# Editing a minibinder against a Flavobacteriaceae DUF2141 protein

The target was a DUF2141 domain-containing protein from Flavobacteriaceae, or possibly one domain of it. Its binding site combined a patch of strands with neighboring loops rich in proline, glycine and hydrophobic side chains, edged by charged residues.

Target sequence: MKTIAILFSLFLCNLALAQTENSGNIRVSVDNIASEEGKVYFALFNEDNFLKQAPVKGEVSEIKDGVAMVTFSEIPPGTYAVTAYHDKNGNQRMDFESNGMPTEDYGVSNNQMNLYGPPIWEDAKFNFDGEKKEVNLRF

Starting binder: QPRHLSRKEKLKIQLDWLEVNHNLYKKARPYIKDEKDKANSLQRIKSTKKQYEEVYQEYLKAPN

This is the structural model for those sequences.
């Protein structure tokens, strides 16, 4: 009786330790940025906060040689999405094309834009295993 | 190709984008470290709110 209970307790403890998640880096980049004015703002989301709440993390990149990039570190395994926007001069109004979409440079993971509004989670999401991931966005 | 959109539907797309950006600027602002970036964020919050109100008035007037 006691020996079986001890082994079962050790087994459950090992399961808890095996469920301890590692964490890793998600590197995000945008290239072919036409203007080097301003900065690029990157945001990492999960499903619960995507475009509606504060992101899991935010990073800002300068633009060098048409490229902006950041690293989100210490990210546990899970499902995420990334957005980027180029802020050329912080107080600019949003300009819209005739179809109602913004003209400002905006990117989202998987590079699939919603034709009827802001990006949707199902198009933007990707799985992260806690190791290393590179995400390239296009403006 | 998206389907043909009415003026009211196009304005709704603009409102949805303005709402997303306004909320993101507001919710991200406390985590911005650089003082210049904080000031730019505040201007974006104010500008997107004012613009939303203007577009909303056009949306209300637009035919379905």
């Amino acid at each position: 009786m006691k020996t079986i209970a001890i082994l079962f307790s050790l087994f459950l403890c090992n399961l808890a330790l095996a469920q301890t998640e590692n964490s890793g880096n998600i590197r995000v980049s945008v290239d072919n940025i036409a203007s080097e004015e301003g900065k690029v703002y990157f945001a990492l989301f999960n499903e619960d906060n995507f475009l509606k709440q504060a992101p899991v993390k935010g990073e800002v990149s300068e633009i060098k040689d048409g490229v902006a990039m950041v690293t989100f570190s210490e990210i546990p395994p899970g499902t995420y999405a990334v957005t980027a926007y180029h802020d050329k001069n912080g107080n600019q109004r949003m300009d819209f094309e005739s179809n109602g979409m913004p003209t400002e440079d905006y990117g989202v993971s998987n590079n699939q834009m919603n034709l009827y509004g802001p990006p949707i989670w199902e198009d933007a999401k990707f799985n992260f295993d806690g190791e290393k991931k590179e995400v390239n966005l296009r403006f | 190709q998206p389907r043909h959109l009415s003026r009211k539907e196009k304005l709704k797309i603009q409102l949805d984008w303005l709402e997303v950006n306004h909320n993101l600027y507001k919710k991200a602002r406390p985590y911005i470290k650089d003082e210049k970036d904080k000031a730019n964020s505040l201007q974006r919050i104010k500008s997107t709110k004012k613009q939303y109100e203007e577009v909303y008035q056009e949306y209300l007037k637009a035919p379905n």

This 64-residue minibinder laid its first helix along the site, while its second helix supplied mostly polar contacts. Every structure and binding effect here, however plausible, was computed rather than measured. Each variant was built on the running best and compared with it, and all edits were to the binder.

## 1. R3E

In the binder's opening loop, R3 made a backbone hydrogen bond to target Y116. Swapping it for glutamate was predicted to boost binding greatly, and the variant became the running best.

E3 had no lasting contact with the target, although binder N40 gained hydrogen bonds to target D87 and Q92. The charge reversal may have suited a site carrying several lysines, but the local contacts did not explain the gain.

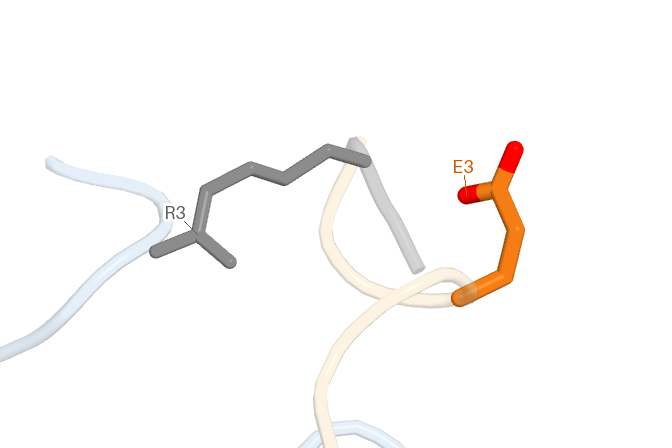
R3E, with the old binder overlaid on the new pose and no target residue near enough to draw; close-ups show old side chains in gray, new ones in orange and target residues in blue. Here and below, any dashes link polar atoms that lie close in one sampled model; the text counts only contacts that most of the models share.

## 2. I13R and L18M

Both edits fell in the first helix, where I13 lay against target G100 and Y116, and L18 against target M94 and F96. The pair was predicted to destabilize the complex severely and was dropped.

R13 hydrogen-bonded to the backbone of target N99, L115 and Y116, while M18 kept leucine's partners. Binder L5, K10 and L24 each lost a contact. Perhaps the new bonds could not repay the cost of taking a charged group out of water, though neither edit was tested alone.

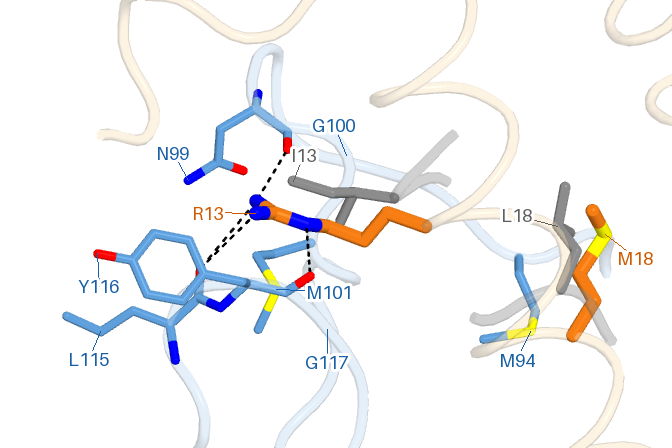
I13R and L18M beside target M94, N99, G100, L115 and Y116.

## 3. N21F and Q51E

N21, in the first helix, touched only target M94. Q51, in the second, rested on target R93 and M94 and hydrogen-bonded to the M94 backbone. By the model, this variant was more likely to bind, so both edits entered the running best.

F21 reached target Y85, M94, P102, E104 and Y106, plausibly filling a largely hydrophobic hollow that asparagine had left open. E51 kept glutamine's contacts and added a salt bridge to target R93. Either edit could have contributed.

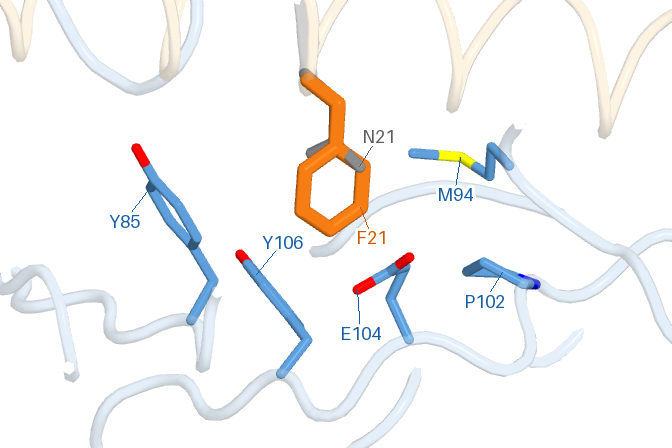
N21F among target Y85, M94, P102, E104 and Y106.

## 4. K10H and Y25L

Along the first helix, K10 touched target N99 and Y25 leaned on target Y85. Together the edits were predicted to diminish binding sharply, and neither was kept.

H10 still met target N99, but L25 only grazed Y85, and binder N40 lost its contacts with target D87 and N89. Leucine may have been too short to replace the tyrosine ring, though histidine could have shared the blame.

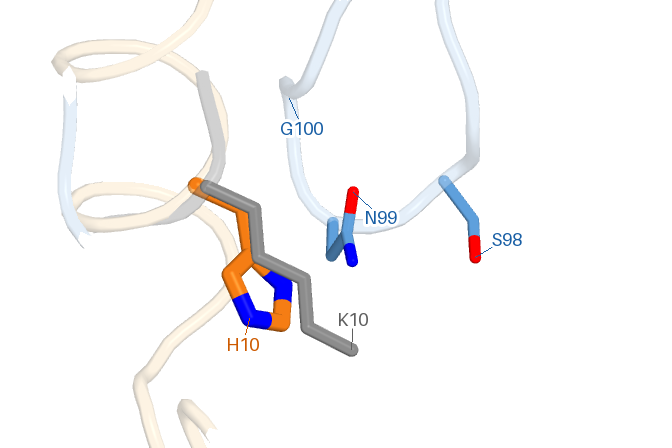
K10H beside target S98, N99 and G100.

## 5. Q1I and L24M

Q1, at the binder's tip, made a backbone hydrogen bond to target Y116, while L24 in the first helix sat against target F45 and Y85. The model made this variant far less likely to bind, and it was set aside.

I1 touched target L115 instead. M24 kept target Y85 but lost F45, and neighboring binder N23 let go of target L51 and K52. Leucine's shape may have fitted between the aromatic rings better, but the two effects could not be separated.

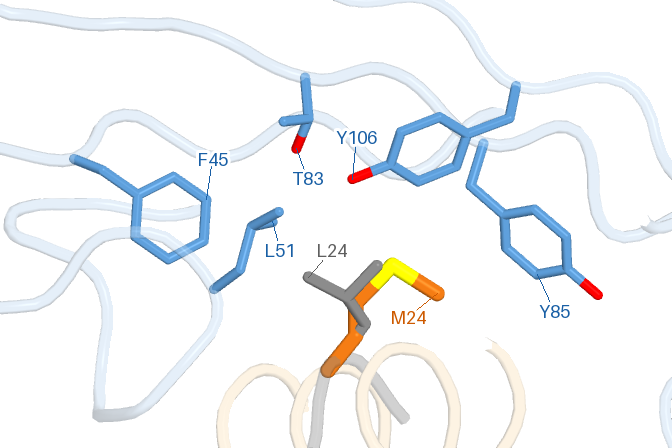
L24M near target F45, L51, Y85 and Y106.

## 6. Q14M and L18N

One helical turn apart, Q14 contacted target F96 and G100, and L18 covered target M94 and F96. These edits were predicted to be very harmful, so the running best stood.

M14 preserved glutamine's contacts, whereas N18 hardly reached either of leucine's partners. A short polar amide is a poor cover for methionine and phenylalanine, which made L18N the likelier cause, although it was not isolated.

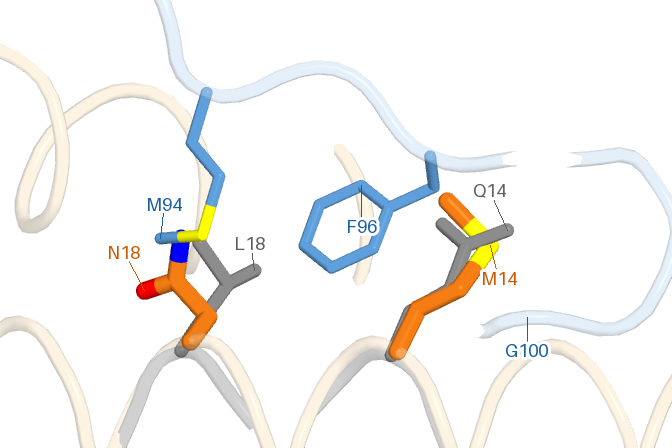
Q14M and L18N facing target M94, F96 and G100.

## 7. W17I

From the middle of the first helix, W17 spread across target M101, P102, Y106, G117, P118 and P119. Isoleucine in its place was predicted to destabilize the complex profoundly and was discarded.

The model could no longer place the binder with confidence. Tryptophan's broad, flat ring suits proline surfaces and exposed glycine backbone, and a small branched side chain probably could not span them. As a single edit, this pointed directly to W17 as an anchor.

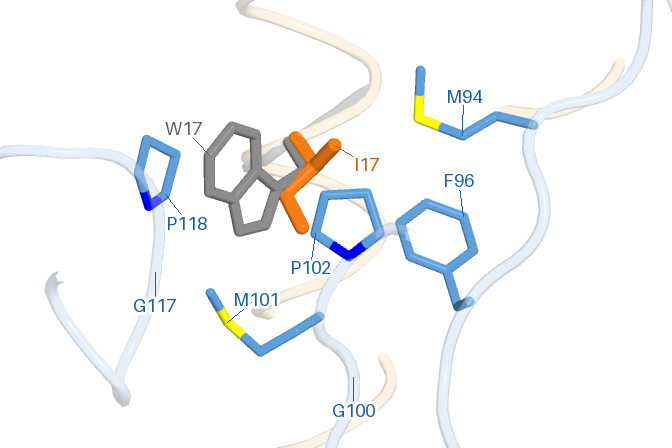
W17I overlaid on the earlier design's pose, near target F96, M101, P102, G117 and P118.

## 8. V20L and D37K

V20, in the first helix, nestled against target L51 and P118. D37, in the second, formed a salt bridge with target K39. A steep drop in binding was predicted, and both edits were rejected.

No reliable pose emerged, so the new contacts were unknown. Lysine facing lysine would turn attraction into repulsion, and leucine might crowd a space suited to valine. Either would account for the result.

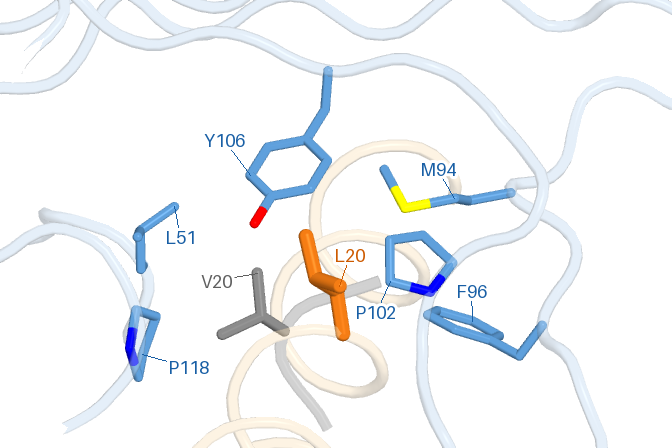
V20L with target L51, P102, Y106 and P118.

## 9. D16Y and Y25L

In the first helix, D16 bordered target P118, and Y25 rested on target Y85. This combination was predicted to be highly harmful and went no further.

Again the binder's placement was uncertain, leaving no trustworthy contacts to interpret. Y25L had now appeared in two much poorer variants, which cast suspicion on it without clearing the bulky tyrosine at position 16.

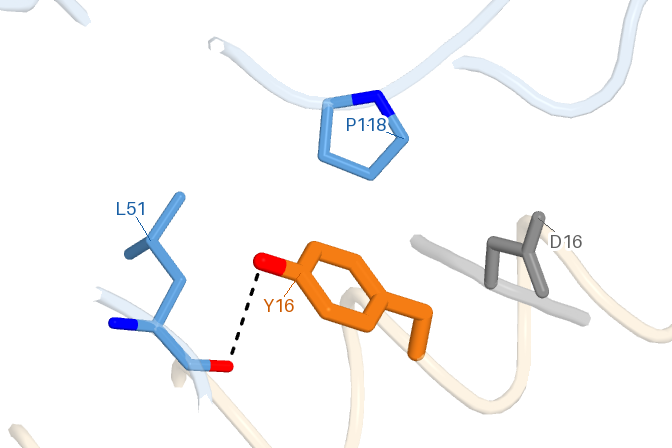
D16Y beside target L51 and P118.

## 10. I13V and Y25I

These first-helix edits shortened I13, which touched target G100 and Y116, and removed the ring that Y25 set against target Y85. The variant was much less likely to bind, by the model, and was not kept.

Both new residues retained those partners, yet binder N23 lost target L51 and K52, and binder K27 lost target Q53. Smaller side chains may have packed more loosely, but the contacts did not reveal which edit mattered.

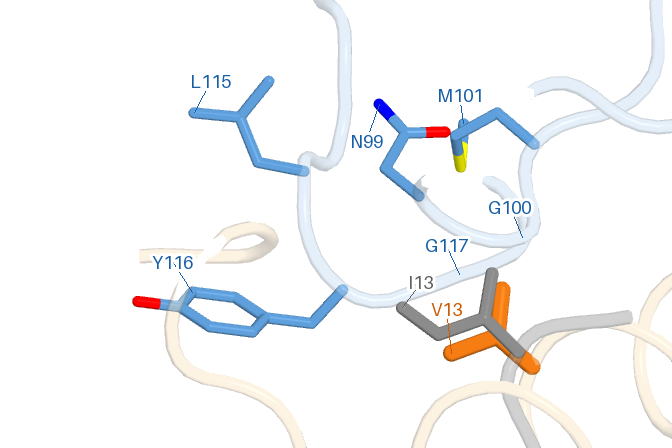
I13V near target G100, M101, Y116 and G117.

## 11. I32M and E51Y

I32, in the loop between the helices, touched target Y41. E51 held a salt bridge to target R93 and a hydrogen bond to the backbone of target M94. The edits were predicted to be harmless but no real help, so the running best stayed.

M32 remained on target Y41. Y51 gave up both polar bonds and lay against target R93 and F96, suggesting that aromatic packing could compensate for them.

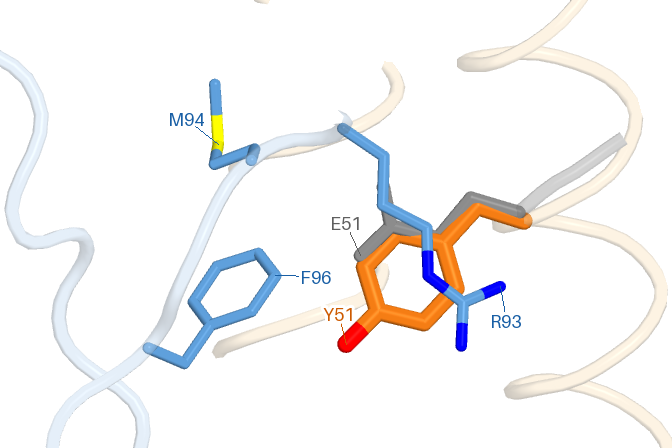
E51Y beside target R93, M94 and F96.

## 12. Y25A and I32M

Here Y25, the first helix's partner for target Y85, was cut back to alanine, and I32, next to target Y41, again became methionine. The pair was predicted to diminish binding greatly and was abandoned.

A25 scarcely met target Y85, while M32 kept Y41. New contacts elsewhere, including a salt bridge from binder D34 to target K39, did not make up the loss. Since I32M had been tolerated in the previous variant, the missing tyrosine ring was the likelier cause.

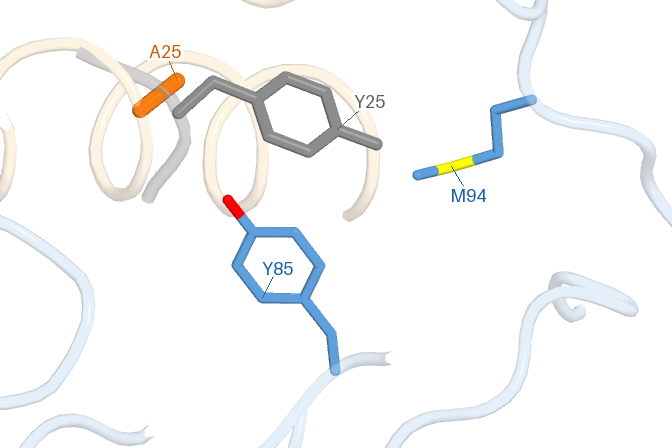
Y25A facing target Y85 and M94.

## 13. K27F and Q57K

Late in the first helix, K27 ran along target Q53, A54 and P55. Q57, in the second helix, had no persistent target contact. The edits were predicted to stabilize the complex, and both joined the running best.

F27 kept lysine's partners and added target F45 and K52, while binder K57 still made no steady contact. An aromatic ring covering this hydrophobic edge, with one less positive charge near target K52, was the natural explanation, though K27F was never tried alone.

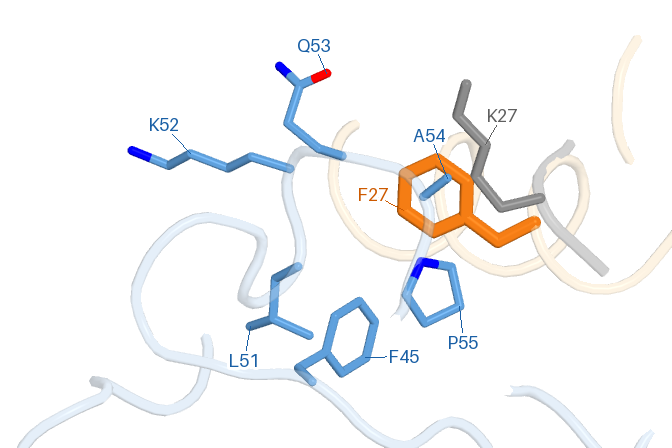
K27F against target F45, K52, Q53, A54 and P55.

## 14. E51F

This edit replaced only E51, the second helix's polar link to target R93 and M94. Binding was predicted to stay about the same, and glutamate was retained.

Like tyrosine before it, F51 traded the salt bridge and hydrogen bond for packing on target R93 and F96. The position apparently accepted either chemistry.

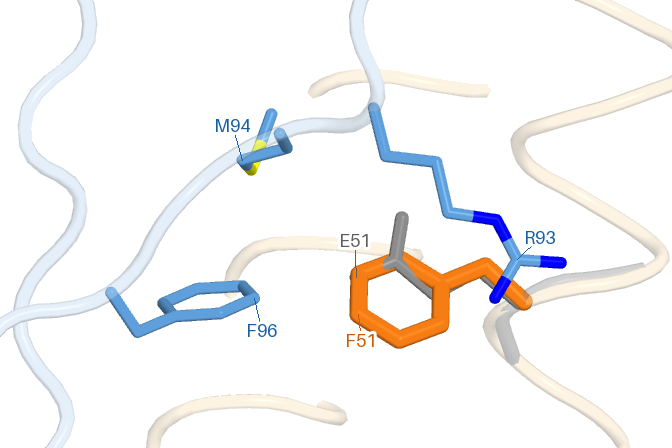
E51F beside target R93, M94 and F96.

## 15. F21Y and Y31D

F21 occupied the hollow around target Y85, M94, P102, E104 and Y106. Y31, at the end of the first helix, touched target K57 and G58 and hydrogen-bonded to the G58 backbone. The model found the variant about as likely to bind, and it was not adopted.

Y21 kept target Y85, M94 and P102, while D31 touched only G58. Unless the effects offset each other, an extra hydroxyl at position 21 and the loss of the ring at 31 were both tolerable.

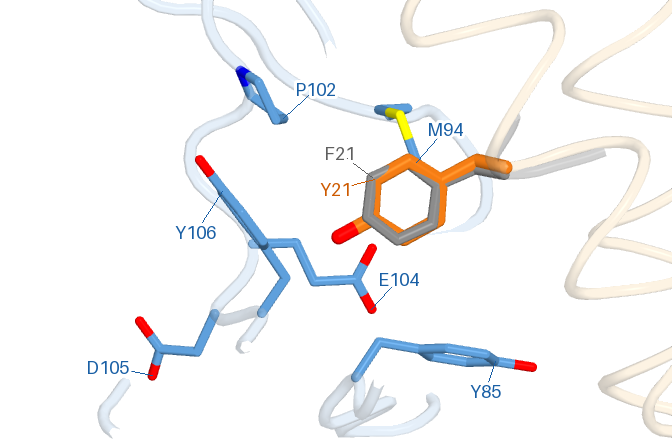
F21Y among target Y85, M94, P102, E104 and Y106.

## 16. N23V and L24I

Of these first-helix neighbors, N23 hydrogen-bonded to the backbone of target L51, and L24 lay on target F45 and Y85. The edits were predicted to diminish binding and were left out.

V23 touched target L51 and K52 without that bond, and I24 exchanged target F45 for L51 and Y106. Binder F21 and F27 also lost contacts. Valine and isoleucine both branch close to the backbone and are less comfortable in helices, so together they may have disturbed the fit.

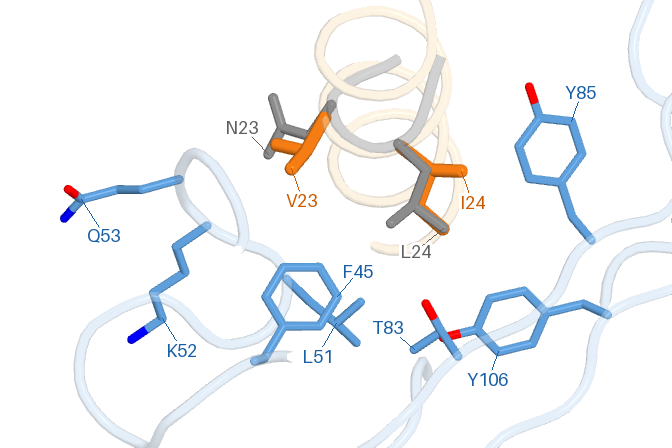
N23V and L24I near target F45, L51, K52, Y85 and Y106.

## What the predictions favor

The overall best was variant 13, carrying R3E, N21F, K27F, Q51E and Q57K. It had a confidently modelled interface and was predicted to bind far better than the start.

Final binder: QPEHLSRKEKLKIQLDWLEVFHNLYKFARPYIKDEKDKANSLQRIKSTKKEYEEVYKEYLKAPN

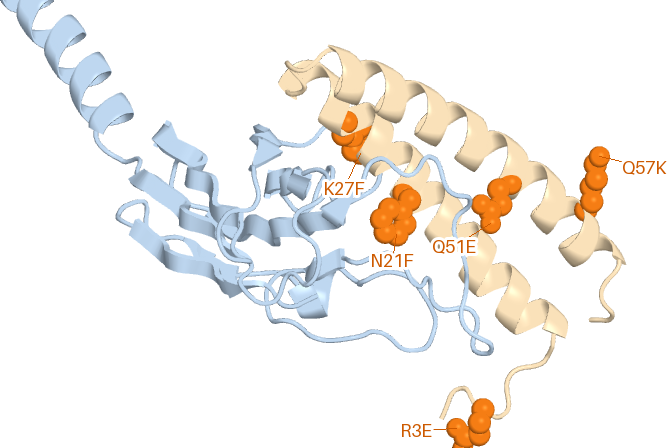
The whole final complex, with the target in pale blue, the binder in pale orange and the side chains changed from the start as orange spheres.

The predictions favored a hydrophobic, ring-rich face on the binder's first helix. The clearest requirement was W17, spread over the target's proline-rich loops. Edits made in pairs also supported an aromatic ring at binder position 21 near target M94 and P102, tyrosine at 25 against target Y85, and phenylalanine at 27 beside target F45 and P55. Between the rings, they favored keeping the binder's snug I13, L18, V20 and L24.

Around that core, the best design paired binder N23 with the target L51 backbone, D37 with target K39, N40 with target D87 and N89, R44 with target D87 and E104, and E54 with target R93. Glutamate was preferred to arginine at binder position 3, while position 51 accepted glutamate or an aromatic ring.

Above all, the predictions argued against shrinking W17. More tentatively, they warned against removing the ring at binder position 25, putting charged or polar groups at 13 and 18, disrupting the packing of L24 on target F45, or facing target K39 with another positive charge.